# Editing a minibinder against a bactofilin

The target is a bactofilin family protein from Phascolarctobacterium faecium.

Target sequence: TMFGKNKKDVVAVSTLPLEEFEFLLGRNSILCGNLQTKGASRIDGHFKGIIVSENDVLIGPNGVIEANIFGENVTVAGNVTGNIVARGTLEILASGVLNGDIKAGSLVVEPGAVLRGNIGGIEGIENPELSQAGVSE

Starting binder: MRIIVKLDQDELLKEKEVELINEEDVTVEFKDGILYVNVGDTSLSFNAESKIPGPIEFFYGNKRLTITKDEIEFEED

Computed backbone of the complex, before any changes:
Amino acid sequence: TMFGKNKKDVVAVSTLPLEEFEFLLGRNSILCGNLQTKGASRIDGHFKGIIVSENDVLIGPNGVIEANIFGENVTVAGNVTGNIVARGTLEILASGVLNGDIKAGSLVVEPGAVLRGNIGGIEGIENPELSQAGVSE
Amino acid sequence: MRIIVKLDQDELLKEKEVELINEEDVTVEFKDGILYVNVGDTSLSFNAESKIPGPIEFFYGNKRLTITKDEIEFEED
Repeated sequence: TMFGKNKKDVVAVSTLPLEEFEFLLGRNSILCGNLQTKGASRIDGHFKGIIVSENDVLIGPNGVIEANIFGENVTVAGNVTGNIVARGTLEILASGVLNGDIKAGSLVVEPGAVLRGNIGGIEGIENPELSQAGVSE
Repeated sequence: MRIIVKLDQDELLKEKEVELINEEDVTVEFKDGILYVNVGDTSLSFNAESKIPGPIEFFYGNKRLTITKDEIEFEED
């Protein structure tokens, strides 16, 4: 088992290697602006605006995001209001809350997570009620 | 190398445009109320409505940039 030896170790708070983030927003900060990265980002604070990444984006359990997020793999353990486009996997952990529309290659929703919005194109995983071809909701 | 820029928000907001850091792969410029930060391939801009009691950190190779409410610190090994 890949992280497999630790598939039970894929917990709400630890989905990315700790030391490989190129951007980190601390939990007490509130930013209103635009973030663009090629490396992985971890956001534990409050961010309003737009986040565009060519890599993974991790929203920590204390994160409060009011932004559109574009990334490779996006992990939501905190609260997001806005739309998410994940070129790979969008994972919403048990503590995660997402209010907005999504488009992702794969969607993984843990028990306890909250997703409110339309699913606009899930490659390989489809919700028949929300197909965007559409599915717009 | 280590560069520390002390921030006084009230004084900074009086400037129309000022360059705070201009190093290889790292620039920080304030213009028209917006702080523009570029570290390697990471770009962040944010306005005066932002509050930064905790740090914003950027890592690129042997370079580190940290922004707090009181200072911007650039460090390169």

All structures and outcomes here are model predictions, and experiments might show something different.

## Strand 5 and positions beyond it

What is the binding consequence of two edits together, S to K at position 43 and E to D at position 49?

Prediction: Enhanced binding, and this variant becomes the parent, the design that receives the next edits. In the binder's strand 5, K43 keeps the backbone hydrogen bond to target Q36 and lays its longer side chain against that residue. In the following loop, D49 rests against target C32, which E49 only grazed. Either edit could account for the gain.

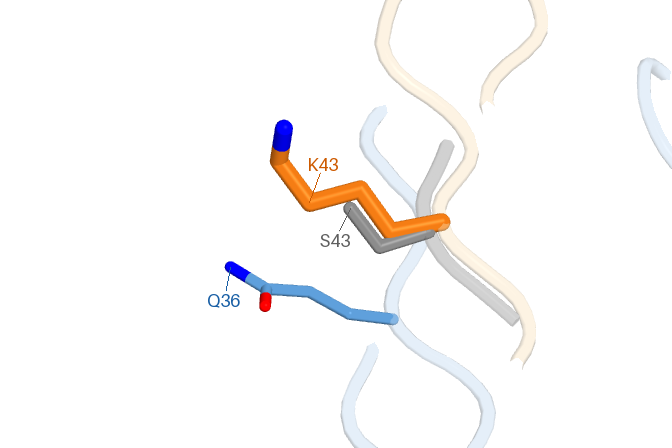
S to K at position 43 beside target Q36, with the old side chain gray, the new one orange and the target's residues blue. Here and below, any dashes link polar atoms that lie close in one sampled model; the discussion ignores those that don't recur across predictions.

Is V to T at position 5 enhancing, neutral or detrimental for affinity?

Prediction: Enhancing, and the edit is carried forward. Position 5 lies in strand 1, where neither residue makes steady contact with the target. Both newly gained packing contacts fade, as does a hydrogen bond from binder S50 to the backbone of target C32, so the contacts do not explain the improvement.

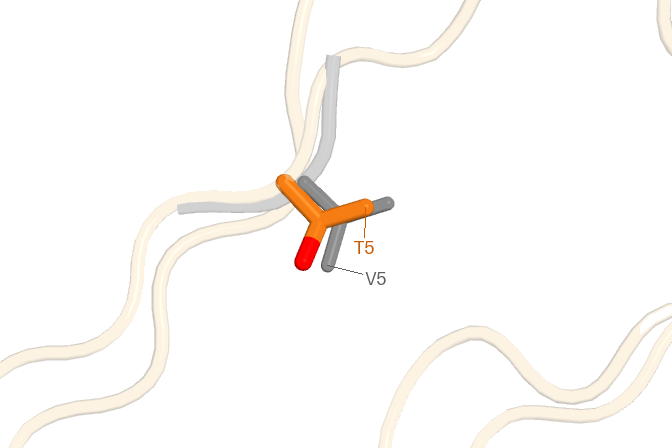
V to T at position 5, with no target residue close enough to draw.

Were the binder to carry S to D at position 45, how would it fare against the parent?

Prediction: Likely better, so D45 stays. This strand 5 position already pairs its backbone with target N34. Aspartate adds packing and another hydrogen bond there, plausibly because a carboxylate is a good partner for an asparagine amide. Binder S50 also regains its bond to target C32.

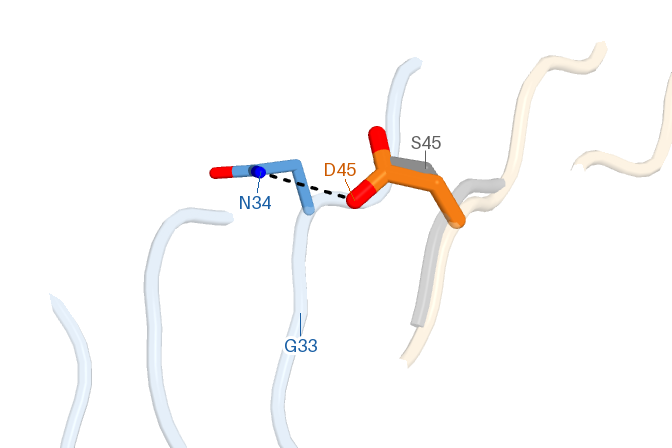
S to D at position 45 near target G33 and N34, with the old binder laid onto the new pose.

## The loop and its flanking strands

Consider P to D at position 53. Does it raise, lower or preserve binding?

Prediction: Raises it greatly, and this variant is the new parent. In the loop between strands 5 and 6, proline leaned on target N28 and S29. Aspartate still touches N28, and its backbone now hydrogen-bonds to S29. Proline has no backbone NH to donate, so freeing that group may contribute, as may placing a polar side chain by this polar target loop.

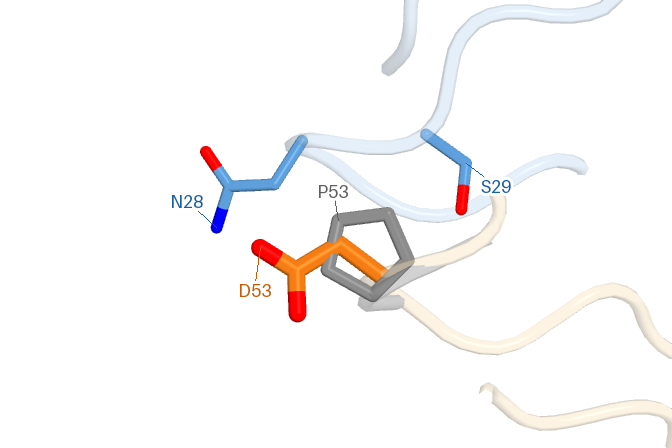
P to D at position 53, shown with target N28 and S29.

Which binds more strongly, the parent or a variant with F to R at position 59?

Prediction: Neither; they look equivalent, and the parent is kept. Arginine gives up the ring's contact with target L24 but holds the backbone hydrogen bond to target E22. At this end of strand 6, the backbone seems to matter more than the side chain.

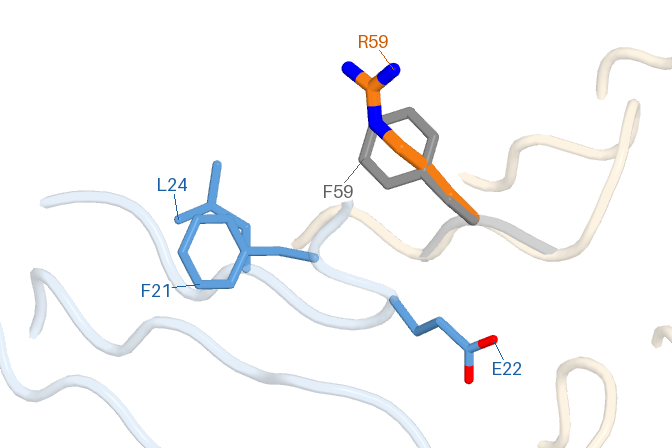
F to R at position 59 near target F21, E22 and L24.

What does L to M at position 44 mean for binding?

Prediction: Greatly reduced binding, and the edit is dropped. From strand 5, leucine reaches a hydrophobic patch made of target F23, L31, L35 and F47. Methionine keeps the last three but trades F23 for G33 and N34, while binder T42 also loses F23. Branched leucine probably fills this space better than a flexible, unbranched chain.

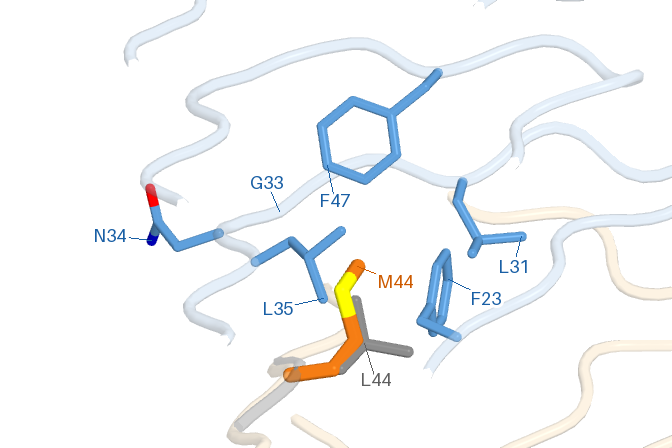
L to M at position 44 among target F23, L31, G33, N34, L35 and F47.

Taken together, are D to Y at position 53 and F to E at position 58 enhancing, neutral or detrimental?

Prediction: Strongly detrimental, so neither is kept. Y53 retains the loop's contacts with target N28 and S29, and E58 in strand 6 still touches target F23. However, binder T42 loses target F23 and binder L44 loses target F47. Swapping an aromatic ring for a charge beside a hydrophobic patch is a plausible cost, though the tyrosine may share the blame.

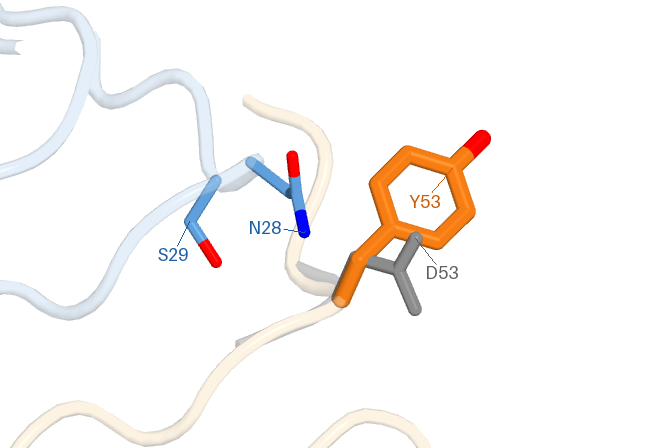
D to Y at position 53 near target N28 and S29, with the old binder laid onto the new pose.

## The loops and the start of strand 5

How would a binder with T to L at position 42 and P to S at position 55 fare?

Prediction: Likely worse than the parent, which stands. At the start of strand 5, L42 adds target E22 and L35 to threonine's partners, F23 and T37. In the loop, S55 keeps the backbone bond to target G26. Leucine may crowd its site, or the loop may miss proline's rigidity; this pair cannot separate the two.

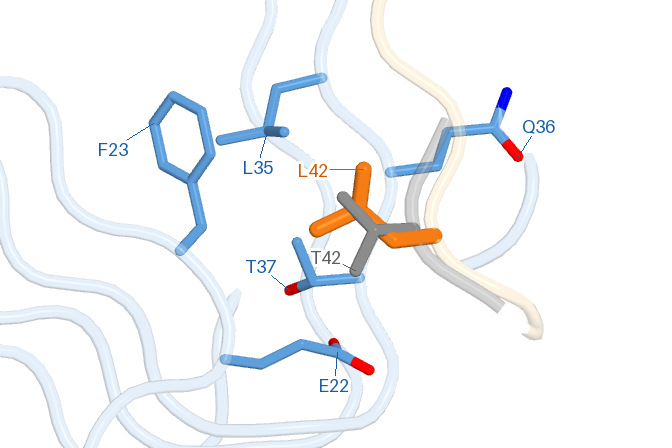
T to L at position 42 with target E22, F23, L35, Q36 and T37.

Do D to T at position 41 and I to H at position 52 together raise, lower or preserve binding?

Prediction: They lower it, and both are discarded. Just before strand 5, T41 still touches target K38 but lacks aspartate's complementary charge. In the loop after that strand, H52 only brushes the target, like the isoleucine it replaces, while binder L44 loses target L31. Lost charge attraction or a disturbed loop could be responsible.

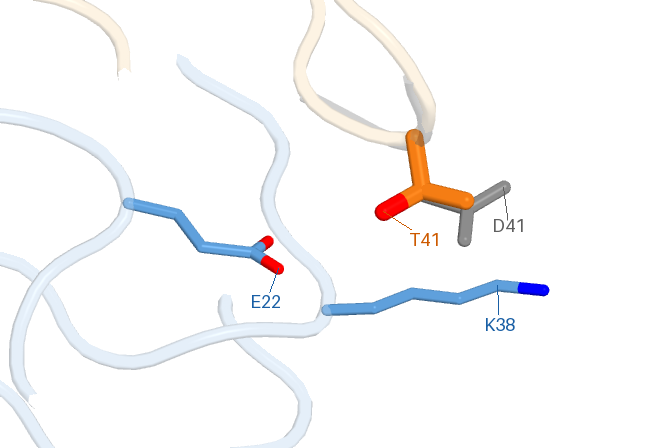
D to T at position 41 near target E22 and K38.

## Side chains along strands 5 and 6

Which ranks higher for binding, the parent or a variant with L to M at position 44 and F to V at position 59?

Prediction: The parent, by a wide margin, so it remains. M44 again shifts from target F23 toward G33 and N34. V59 keeps the backbone bond to target E22 but lets go of L24. Methionine alone brought a similarly large drop, making it the likely cause.

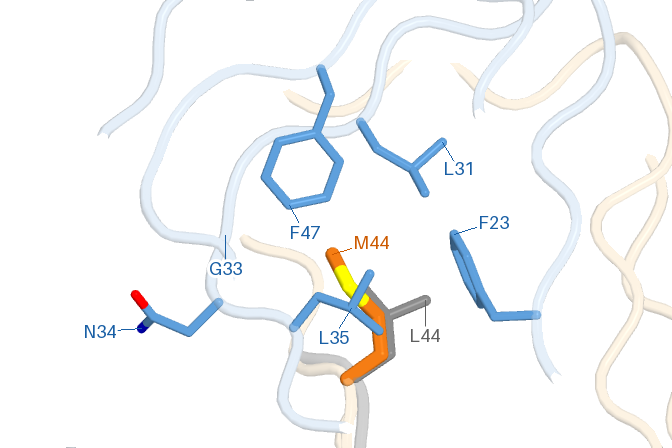
L to M at position 44 in the paired variant, with target F23, L31, G33, N34, L35 and F47.

What is the binding consequence of F to T at position 46?

Prediction: Essentially unaltered binding, and the edit is not adopted. This smaller strand 5 residue still meets target L31 and adds a hydrogen bond to the backbone of target C32, perhaps offsetting the lost ring. Binder L44 slips off target F23 and F47 without evident penalty, so losing F23 is probably not the whole explanation for methionine's effect at 44.

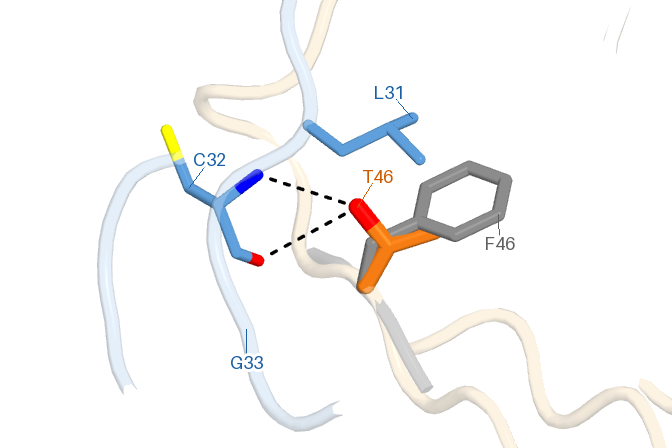
F to T at position 46 beside target L31, C32 and G33.

On its own, is F to V at position 59 enhancing, neutral or detrimental?

Prediction: Neutral, leaving the parent in place. Like arginine, valine preserves the backbone bond to target E22 and gives up target L24. Three very different side chains thus perform alike, which further implicates M44 in the earlier paired variant.

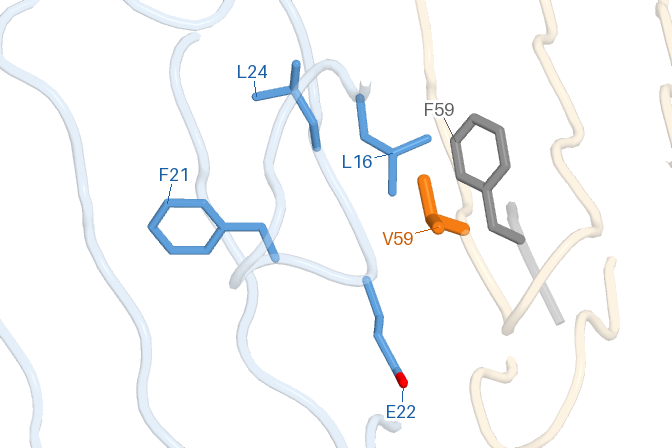
F to V at position 59 near target L16, F21, E22 and L24.

## The loop leading into strand 6

Were the binder to carry K to V at position 51, how would it compare with the parent?

Prediction: Likely worse, so lysine stays. Valine keeps this loop position's backbone bond to target I30 and adds packing against it. Elsewhere, binder K43, L44 and D49 lose side-chain contact with target Q36, L31 and C32, respectively. Branching close to the backbone may shift the loop and outweigh the local gain.

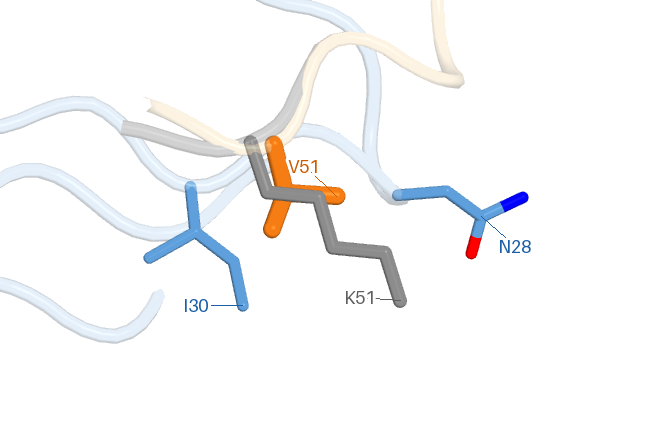
K to V at position 51 with target N28 and I30.

Consider G to A at position 54. Does it raise, lower or preserve binding?

Prediction: Lowers it, and glycine is retained. Alanine maintains the backbone hydrogen bond to target S29 and gains contact with target G26. The loop may need a backbone shape that glycine adopts most easily, or may have little room for even a methyl group.

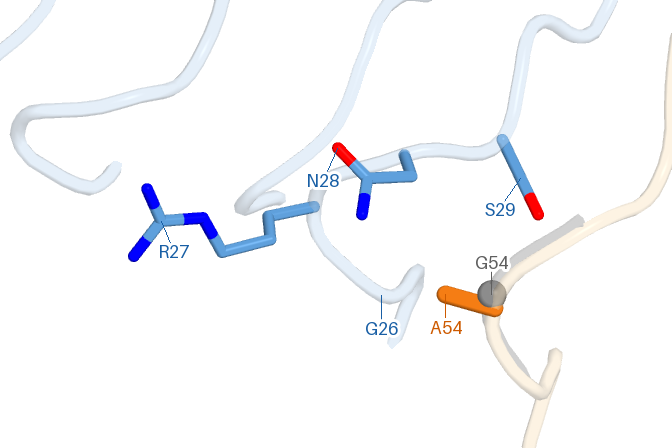
G to A at position 54 beside target G26, R27, N28 and S29.

Which binds more strongly, the parent or a variant with F to L at position 46 and I to L at position 56?

Prediction: They look equivalent, so the parent carries on. L46 still meets target L31, and L56 in strand 6 adds target L25 to isoleucine's partners, F23 and L31. Meanwhile, binder T42 and L44 lose target F23 and L31, respectively. Both edits stay hydrophobic and seem to redistribute the packing without improving it.

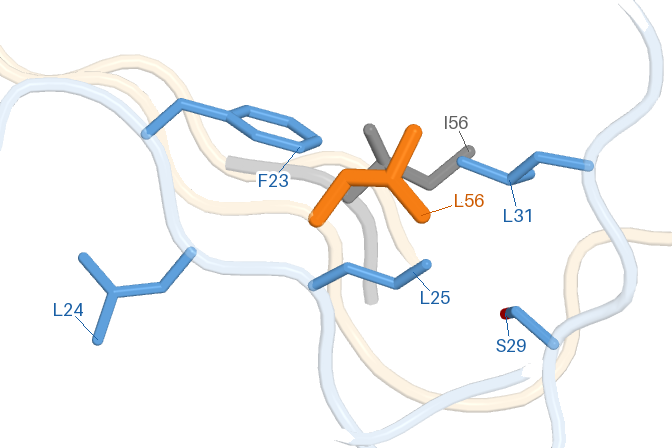
I to L at position 56 among target F23, L24, L25, S29 and L31.

What does G to L at position 54 mean for binding?

Prediction: Greatly reduced binding, and the edit is set aside. Leucine keeps the bond to target S29, presses on G26 and R27, and adds a backbone bond to R27, while binder D45 loses its packing on target N34. The penalty grows from alanine to leucine, suggesting that bulk strains this loop despite the extra contacts.

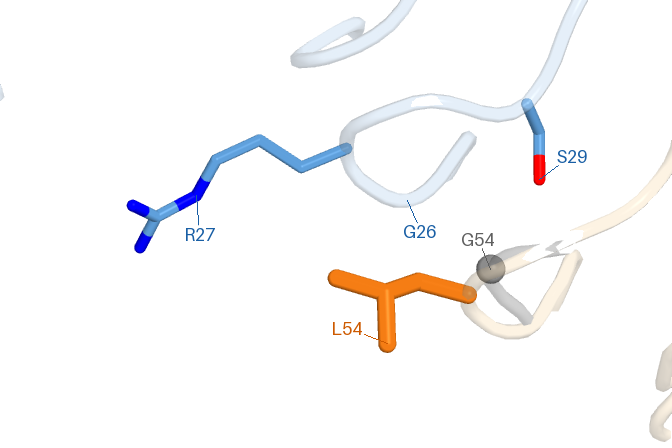
G to L at position 54 with target G26, R27 and S29.

## What this target wants from a binder

The best design carries T5, K43, D45, D49 and D53. It is predicted to bind far better than the starting design, and its interface is modelled with confidence.

Final binder: MRIITKLDQDELLKEKEVELINEEDVTVEFKDGILYVNVGDTKLDFNADSKIDGPIEFFYGNKRLTITKDEIEFEED

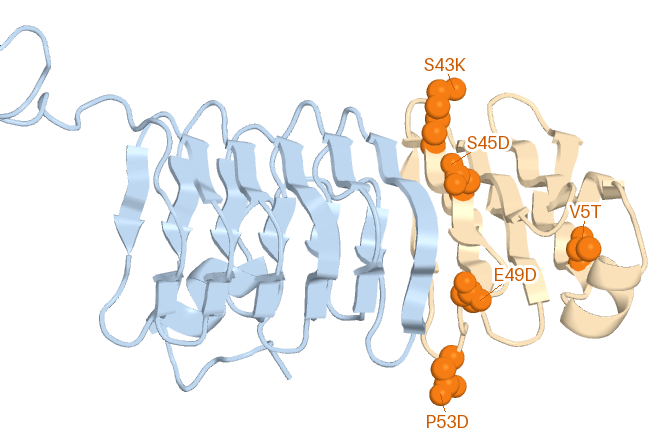
The whole final complex, with the target pale blue, the binder pale orange and the side chains that differ from the start as orange spheres.

The predictions favor a binder that pairs its backbone with two target segments: positions 43, 45, 47 and 51 with target Q36, N34, C32 and I30, and positions 55, 57 and 59 with target G26, L24 and E22. Between them, binder L44, F46, I56 and F58 cover the hydrophobic patch around target F23 and L31. Leucine is preferred at 44, whereas 46 accepts smaller residues and 59 tolerates varied chemistry.

At the polar edges, the predictions favor aspartate at 45 facing target N34, aspartate at 53 by target N28 and S29, and glycine at 54. K43 and D49 are supported only as a pair, and the benefit of T5 is unexplained.

The predictions disfavor methionine at 44, valine at 51 and added bulk at 54. Paired edits also suggest caution about a charge at 58 or removing the one at 41, though neither is tested alone. Several variants add contacts and are still predicted to bind less well, so fit appears to matter more than touching more of the target.